Designing an antibody Fv against a Cytophagales viral A-type inclusion protein

The target is a protein from Cytophagales annotated as a viral A-type inclusion protein, or possibly one domain of it.

Target sequence: MRNAQAIAFSLLLLAGCQSGGNNAEKLEMEVMKVHDEVMPRMDELMDLKSQISTRISRLDSLAAASPSASSLDSLKQDGIATNQALAEADSLMMTWMNQYNPDTLKVLDEAGAVSYLSREKEKIGRVKEKFSSSIERAKKYLQSNP

Starting Fv: VH: QVQLQQSGAELVKPGASVKLSCKASGYILRYQYSYWVKQRPGQGLEWIGEIKLDSGKTNFNEKFKSKATLTVDKSSSTAYMQLSSLTSEDSAVYYCTRNMGLAYWGQGTLVTVSA VL: DIQMTQSPASLSVSVGETVTITCRASENIFNNLAWYQQKQGKSPQLLVYAASNLQDGVPSRFSGSGSGTQYSLKINSLQSEDFGSYYCQHTLLYPFTFGGGTKLEIK

Predicted structure:
Amino acid sequence: MRNAQAIAFSLLLLAGCQSGGNNAEKLEMEVMKVHDEVMPRMDELMDLKSQISTRISRLDSLAAASPSASSLDSLKQDGIATNQALAEADSLMMTWMNQYNPDTLKVLDEAGAVSYLSREKEKIGRVKEKFSSSIERAKKYLQSNP
Amino acid sequence: QVQLQQSGAELVKPGASVKLSCKASGYILRYQYSYWVKQRPGQGLEWIGEIKLDSGKTNFNEKFKSKATLTVDKSSSTAYMQLSSLTSEDSAVYYCTRNMGLAYWGQGTLVTVSA
Amino acid sequence: DIQMTQSPASLSVSVGETVTITCRASENIFNNLAWYQQKQGKSPQLLVYAASNLQDGVPSRFSGSGSGTQYSLKINSLQSEDFGSYYCQHTLLYPFTFGGGTKLEIK
């Protein structure tokens, strides 16, 4: 009578511990690199939203003191549009963070994971572009409208 | 999937301080923000303040700026809130969250301030 | 601070009815608006983010809409598990204030 040897195999692998040319792993690193480039700019974006909001309030006070100053409305509308651009950038970042689900990768094969991560890379790339353009617009607005 | 585990219920006397904890586990993105929410019995939600886990920088609702102190231990991914000079108005459930109101809420910590 | 005015404060409704909850911001929040559901004795749970996007796992009978200062959460064909409290929150500028809440009760 022979006993079969029971093989208990426990393999604990972290995503960052695997070696080799995994296309999904490289794409995930690229997605995270963009995330890590954008998120440090959130403080600057929030500060610019605050500065633009203060400018709009100041323009409202000036308009109340001089109701016939029509040029103040143009400056106010540009400030509102500028703050809308900053808020859109913030919303796109929050949307990406809410929709990005690393558990999705656990149930996908290699081709599926590459497809998912390629789409996420495009999405976060658009977030980065929106951050850069809205911040540049806000800085220009504040420089030319003391 | 991130999970937030908050510290247990507190029964304390007026004038005391209490320190609440919120530990994150699971997959954690860098540049986490943690914020805290107060809910008194039968009342709505109040936003207290936020701490950025990478820098320790904070932003507060002015109403709570002198009441709450936020700190972080980055090595354990744990955020802390200390409530000082407790009164009966501080009796509430306190929730922690991550990533600005995404799906990551702790289970809440009940603080009861009673003479 | 941006104030969020939520209405109604409470509703008594029956299963199968359609409900609309509204939230008004004191200034334009540019769709930086979330909706939460809180069942009795539980943590709040996200339903809608960025005004109109359903969180994964939320039934399609929920929908968010609005822009500027005016936002709504709609629940079509209310189910028994939908009773509880609902909150809006803006995330535009600090502090990130909540609306006063809406309690949905069984009629």

The site is mostly helical, spanning target Met32 to Ser53 and Ile80 to Asp103. Binder residues are marked HC (heavy chain) or LC (light chain), and unmarked residues are the target's. Numbering is sequential along each chain. Every structure and binding outcome here comes from computation, not experiment. Each trial is compared with the baseline, the best design so far.

1. What happens to complex formation with serine in place of HC Leu29 and valine in place of LC Tyr94? Prediction: it is strongly disfavoured. In the baseline, HC Leu29 rests against Met32, His35 and Met97, and LC Tyr94 against Met46. The variant yields no reliable pose. Smaller side chains probably strip away hydrophobic contact, though either mutation could be responsible. The baseline stands.

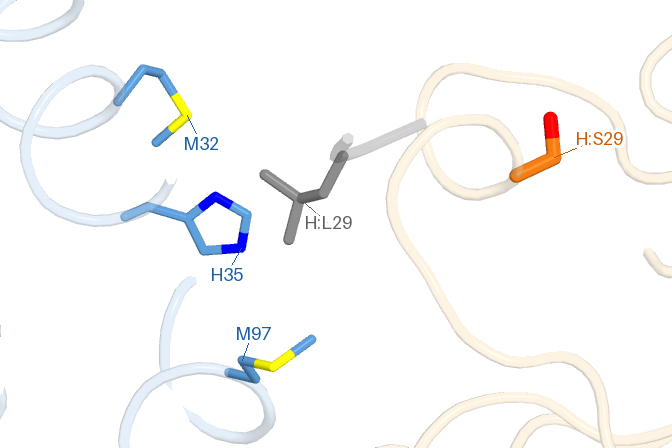
Serine in place of HC Leu29, overlaid on the earlier pose near Met32, His35 and Met97, with the old side chain gray, the new orange and target residues blue. Here and below, any dashes link polar atoms that lie close in one sampled model; the text goes by what most predictions agree on, which may be fewer bonds.

2. Could lysine in place of HC Arg30, with asparagine in place of HC Tyr33, boost binding? Prediction: no, it likely stays level. Lysine touches Asp36 without arginine's salt bridge, and asparagine loses tyrosine's contact with Met42. Neither interaction appears essential, and the baseline stays.

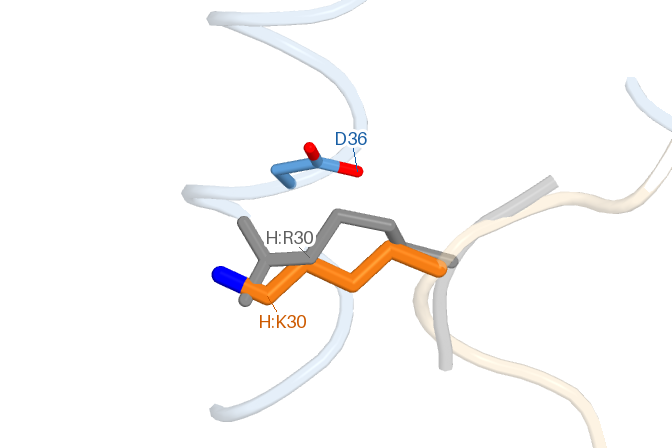
Lysine in place of HC Arg30, beside Asp36.

3. With methionine in place of LC Leu93, does binding match, exceed or fall short of the baseline's? Prediction: it exceeds it. Both side chains lie against Ser50, while elsewhere HC Tyr33 gains a hydrogen bond to Asp43. Flexible methionine may settle more easily against the helix, but the contacts give no clear explanation. This becomes the baseline.

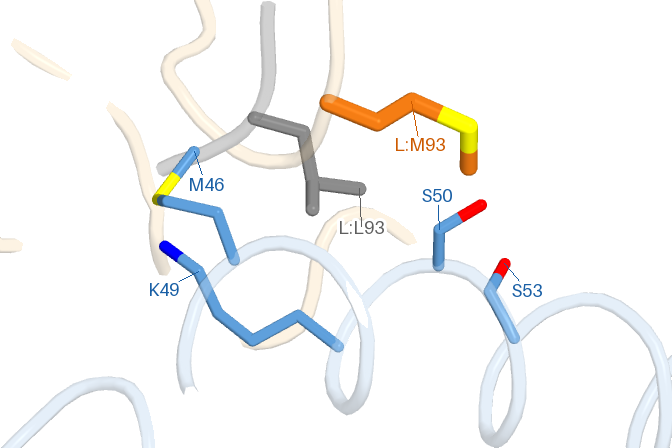
Methionine in place of LC Leu93, near Met46, Lys49, Ser50 and Ser53.

4. Is proline in place of HC Met100 likely to strengthen binding? Prediction: no, it is probably neutral. Methionine contacts Met42 and Met94, whereas proline only grazes Met94. The bond from HC Tyr33 to Asp43 also disappears, suggesting it contributes little. Methionine stays.

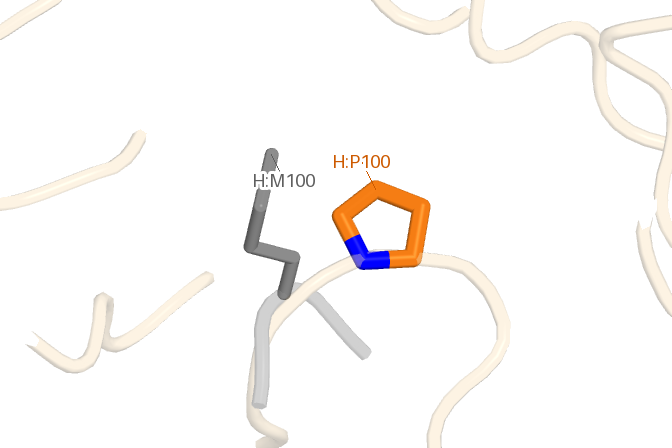
Proline in place of HC Met100, with the old binder overlaid on the new pose.

5. Should we prioritize serine in place of HC Gly101? Prediction: there is no particular reason to, as binding is unchanged. Glycine makes no steady contact, while serine meets Met94 and hydrogen-bonds to Asn98. Such a bond may merely replace one to water. Glycine stays.

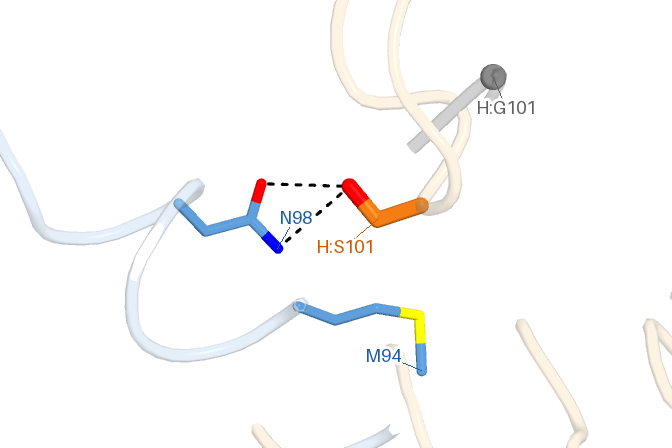
Serine in place of HC Gly101, near Met94 and Asn98, with the old binder overlaid on the new pose.

6. How does complex formation respond to threonine in place of HC Ile28 and phenylalanine in place of LC Leu92? Prediction: it is favoured. Threonine reaches Pro102, where isoleucine had no steady partner. Phenylalanine keeps leucine's contact with Lys49, adds a backbone hydrogen bond to it, and extends to Asn83 and Ala87. The ring plausibly fills space between the helices, though the mutations are not tested separately. Both enter the baseline, even though HC Arg30 loses its salt bridge.

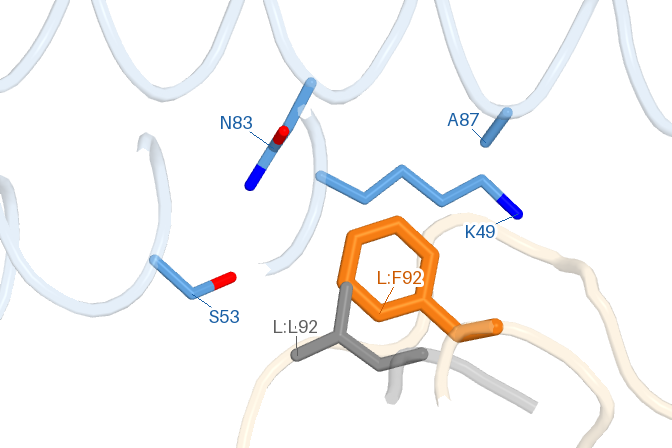
Phenylalanine in place of LC Leu92, among Lys49, Ser53, Asn83 and Ala87.

7. Could lysine in place of HC Tyr27, with threonine in place of LC Ala50, raise affinity? Prediction: no, it likely holds steady. Lysine gives up tyrosine's faint contact with Met97, while threonine sits more firmly against Ser91 than alanine does. These small changes may offset each other, and neither is kept.

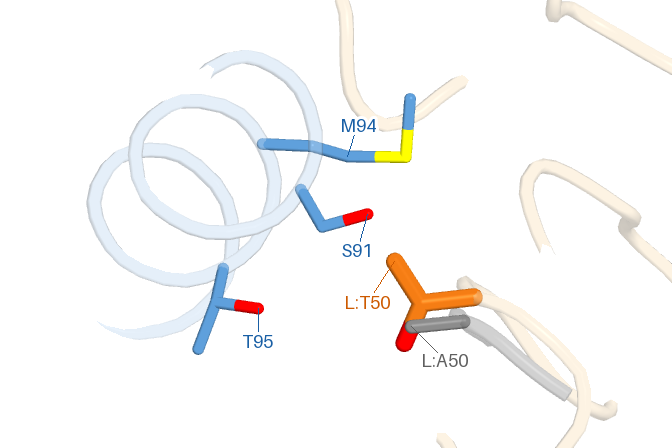
Threonine in place of LC Ala50, near Ser91, Met94 and Thr95.

8. Does a variant with valine in place of HC Thr28 and glutamate in place of LC Met93 retain, exceed or fall short of baseline binding? Prediction: it retains it. Valine, shaped like threonine, still meets Pro102, so the hydroxyl seems dispensable. Glutamate loosens the contact with Ser50 and only brushes Met46, Lys49 and Ser53. Its tolerance argues against a strict need for a hydrophobic residue here. The baseline stands.

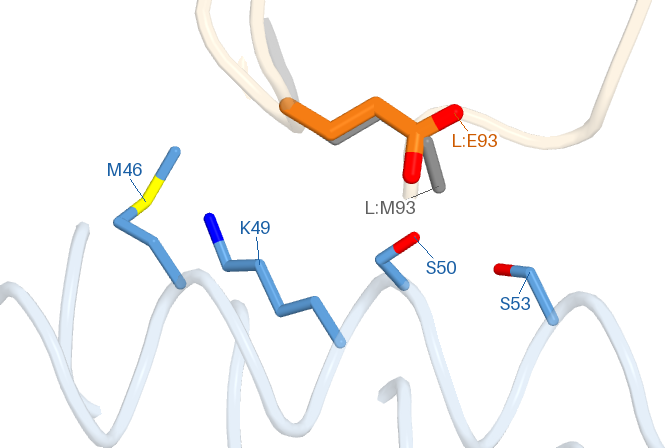
Glutamate in place of LC Met93, near Met46, Lys49, Ser50 and Ser53.

9. Are glycine in place of HC Asn99 and tryptophan in place of LC Phe96 likely to strengthen binding? Prediction: no, the pair is probably neutral. Glycine loses asparagine's contact with Met97, and tryptophan meets Met46 more lightly than phenylalanine does. Neighbours may compensate: HC Met100 takes up Met97, and LC Tyr49 reaches Met94 and Asn98. Neither mutation is kept.

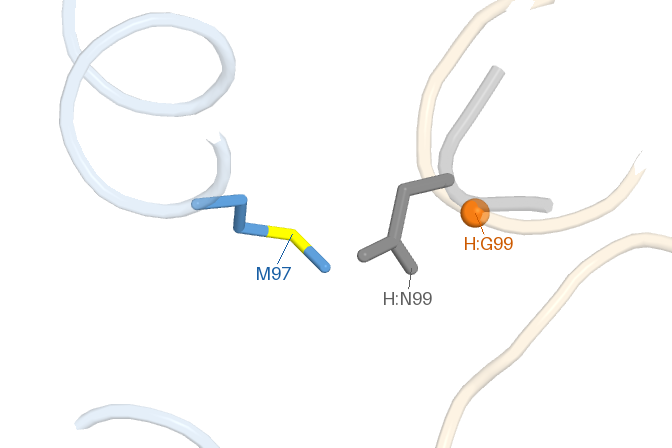
Glycine in place of HC Asn99, beside Met97.

10. Does histidine in place of HC Tyr27 deserve priority? Prediction: not especially, since binding is unchanged. Tyrosine skims Met97, whereas the smaller ring leans on Pro102. With lysine also tolerated, this position seems undemanding. Tyrosine stays.

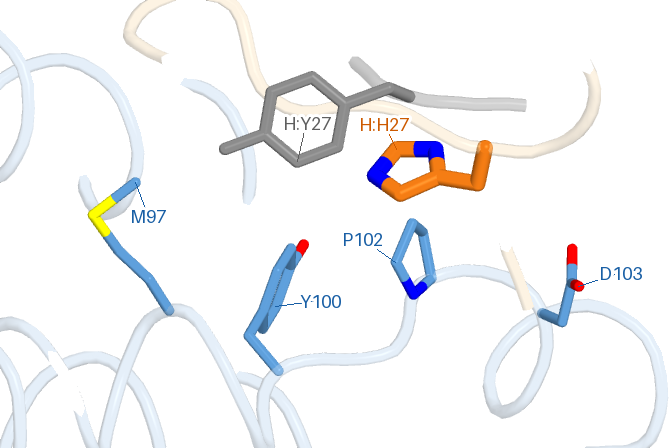
Histidine in place of HC Tyr27, near Met97, Tyr100, Pro102 and Asp103.

11. What do tyrosine in place of HC Asn99 and aspartate in place of LC Phe92 do to complex formation? Prediction: it is disfavoured. Aspartate keeps the backbone bond to Lys49 and adds a salt bridge, but loses the ring's packing against Lys49, Asn83 and Ala87. Tyrosine only grazes Met94 and Met97, and the pose shifts. Charge pairing may be a poor substitute for buried surface, although tyrosine's bulk could also be responsible. The baseline stands.

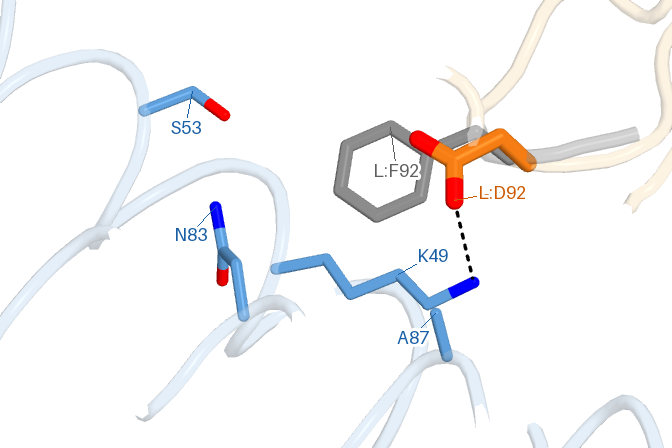
Aspartate in place of LC Phe92, among Lys49, Ser53, Asn83 and Ala87.

12. Could leucine in place of HC Met100 boost binding? Prediction: no, it likely stays level. Methionine now only brushes Met42 and Asp90, while leucine settles against Met94. Like proline earlier, it suggests this position accepts various nonpolar shapes. Methionine stays.

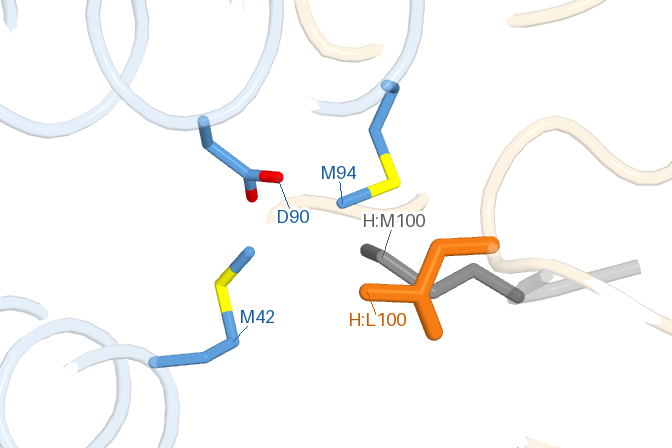
Leucine in place of HC Met100, near Met42, Asp90 and Met94.

13. With asparagine in place of LC Thr91, does binding rise, hold or fall? Prediction: it holds. Both small polar side chains lightly touch Lys49, Asp90 and Met94, and only threonine also grazes Met46. HC Arg30 regains its salt bridge to Asp36 without apparent benefit. Threonine stays.

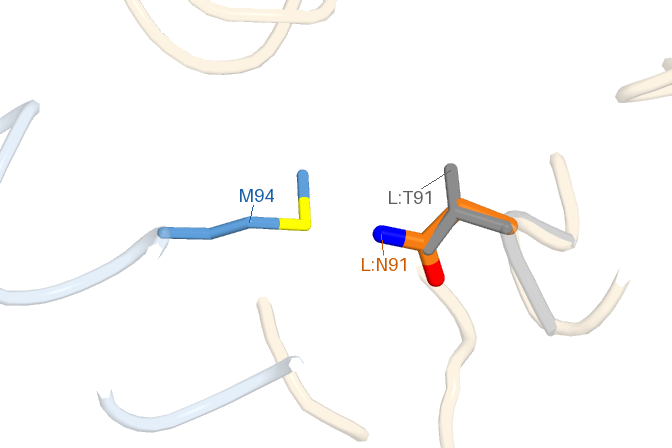
Asparagine in place of LC Thr91, beside Met94.

14. Are tryptophan in place of HC Lys57 and phenylalanine in place of HC Leu102 likely to strengthen binding? Prediction: no, they probably weaken it. Tryptophan trades the salt bridge with Asp43 for contact with Met46 and Asp47, and phenylalanine loses leucine's hold on Met94. The pose shifts, bringing HC Asp54 near the like-charged Asp43 and drawing HC Leu29 away from Met32 and His35. Either bulky ring could cause this, and neither is kept.

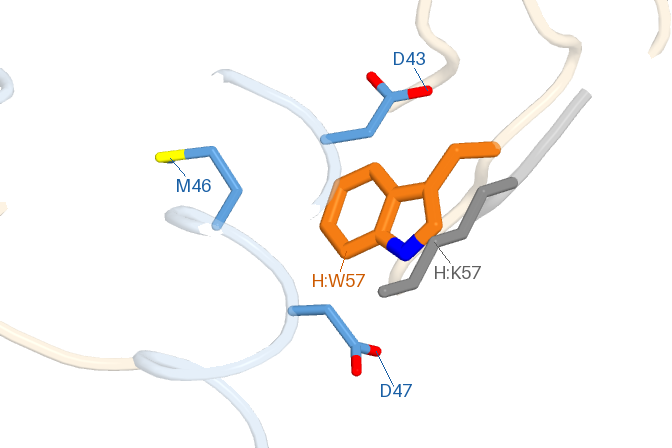
Tryptophan in place of HC Lys57, near Asp43, Met46 and Asp47, with the old binder overlaid on the new pose.

15. Should we prioritize proline in place of HC Leu53, with leucine in place of LC Asn32? Prediction: yes, binding rises. Neither residue at HC 53 makes steady contact. LC Asn32 touches Ala87 and hydrogen-bonds to its backbone, Lys49 and Ser91, whereas leucine nestles against Ala87, Asp90 and Ser91. Elsewhere, HC Tyr27 gains Tyr100 and Pro102. Nonpolar packing may suit this patch better than hydrogen bonding, but proline could also help by stiffening its loop. Both enter the baseline.

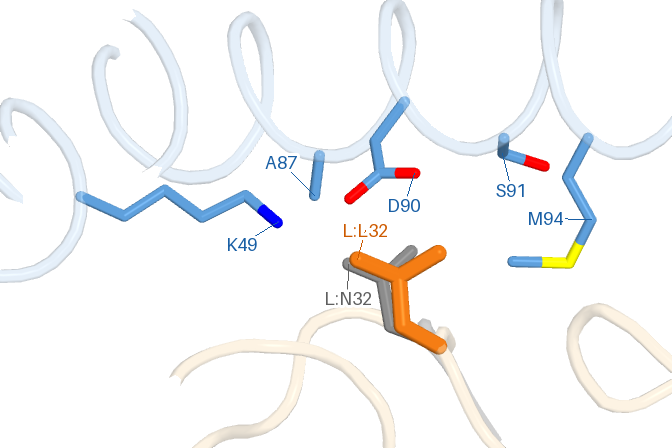
Leucine in place of LC Asn32, near Lys49, Ala87, Asp90, Ser91 and Met94.

16. How does complex formation fare with asparagine in place of HC Arg30 and asparagine in place of LC Gln55? Prediction: it is unaffected. A hydrogen bond replaces HC Arg30's salt bridge to Asp36, and either amide at LC 55 just skims Asn98. Asp36 seems not to require a charged partner. The baseline stands.

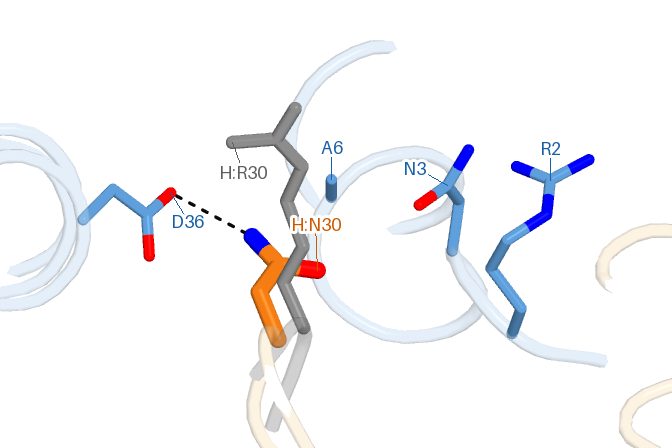
Asparagine in place of HC Arg30, with Asp36, Arg2, Asn3 and Ala6.

The best design is that of trial 15, carrying HC Thr28 and Pro53 and LC Leu32, Phe92 and Met93. It is predicted to bind far better than the start, with a confidently modelled interface.

Final Fv: VH: QVQLQQSGAELVKPGASVKLSCKASGYTLRYQYSYWVKQRPGQGLEWIGEIKPDSGKTNFNEKFKSKATLTVDKSSSTAYMQLSSLTSEDSAVYYCTRNMGLAYWGQGTLVTVSA VL: DIQMTQSPASLSVSVGETVTITCRASENIFNLLAWYQQKQGKSPQLLVYAASNLQDGVPSRFSGSGSGTQYSLKINSLQSEDFGSYYCQHTFMYPFTFGGGTKLEIK

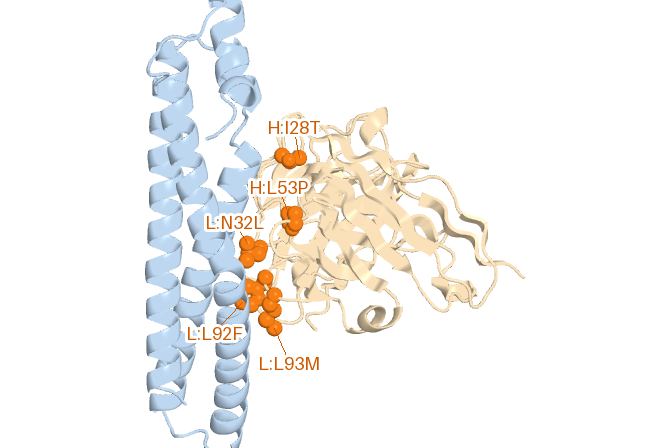
The final complex, with the target pale blue, the binder pale orange and side chains that differ from the start as orange spheres.

What does this target want? The predictions favour broad nonpolar packing along its helices. On the light chain, that means a ring at LC 92 spanning Lys49, Asn83 and Ala87, with LC Phe30 and Leu32 also covering Ala87. Methionine is preferred to leucine at LC 93, though glutamate is tolerated. The target's methionines take hydrophobic partners: HC Leu29 for Met32 and Met97, HC Leu102 and LC Tyr49 for Met94, and LC Tyr94 and Phe96 for Met46. HC Lys52 and Lys57 supply positive charge at Asp43, while HC 27, 30 and 100 allow more freedom.

The predictions argue against shrinking HC 29 and LC 94 together, combining aspartate at LC 92 with tyrosine at HC 99, or putting large rings at both HC 57 and 102. These warnings apply to the pairs, since none of those mutations is tested alone. An added hydrogen bond or salt bridge is not in itself a reason to expect tighter binding.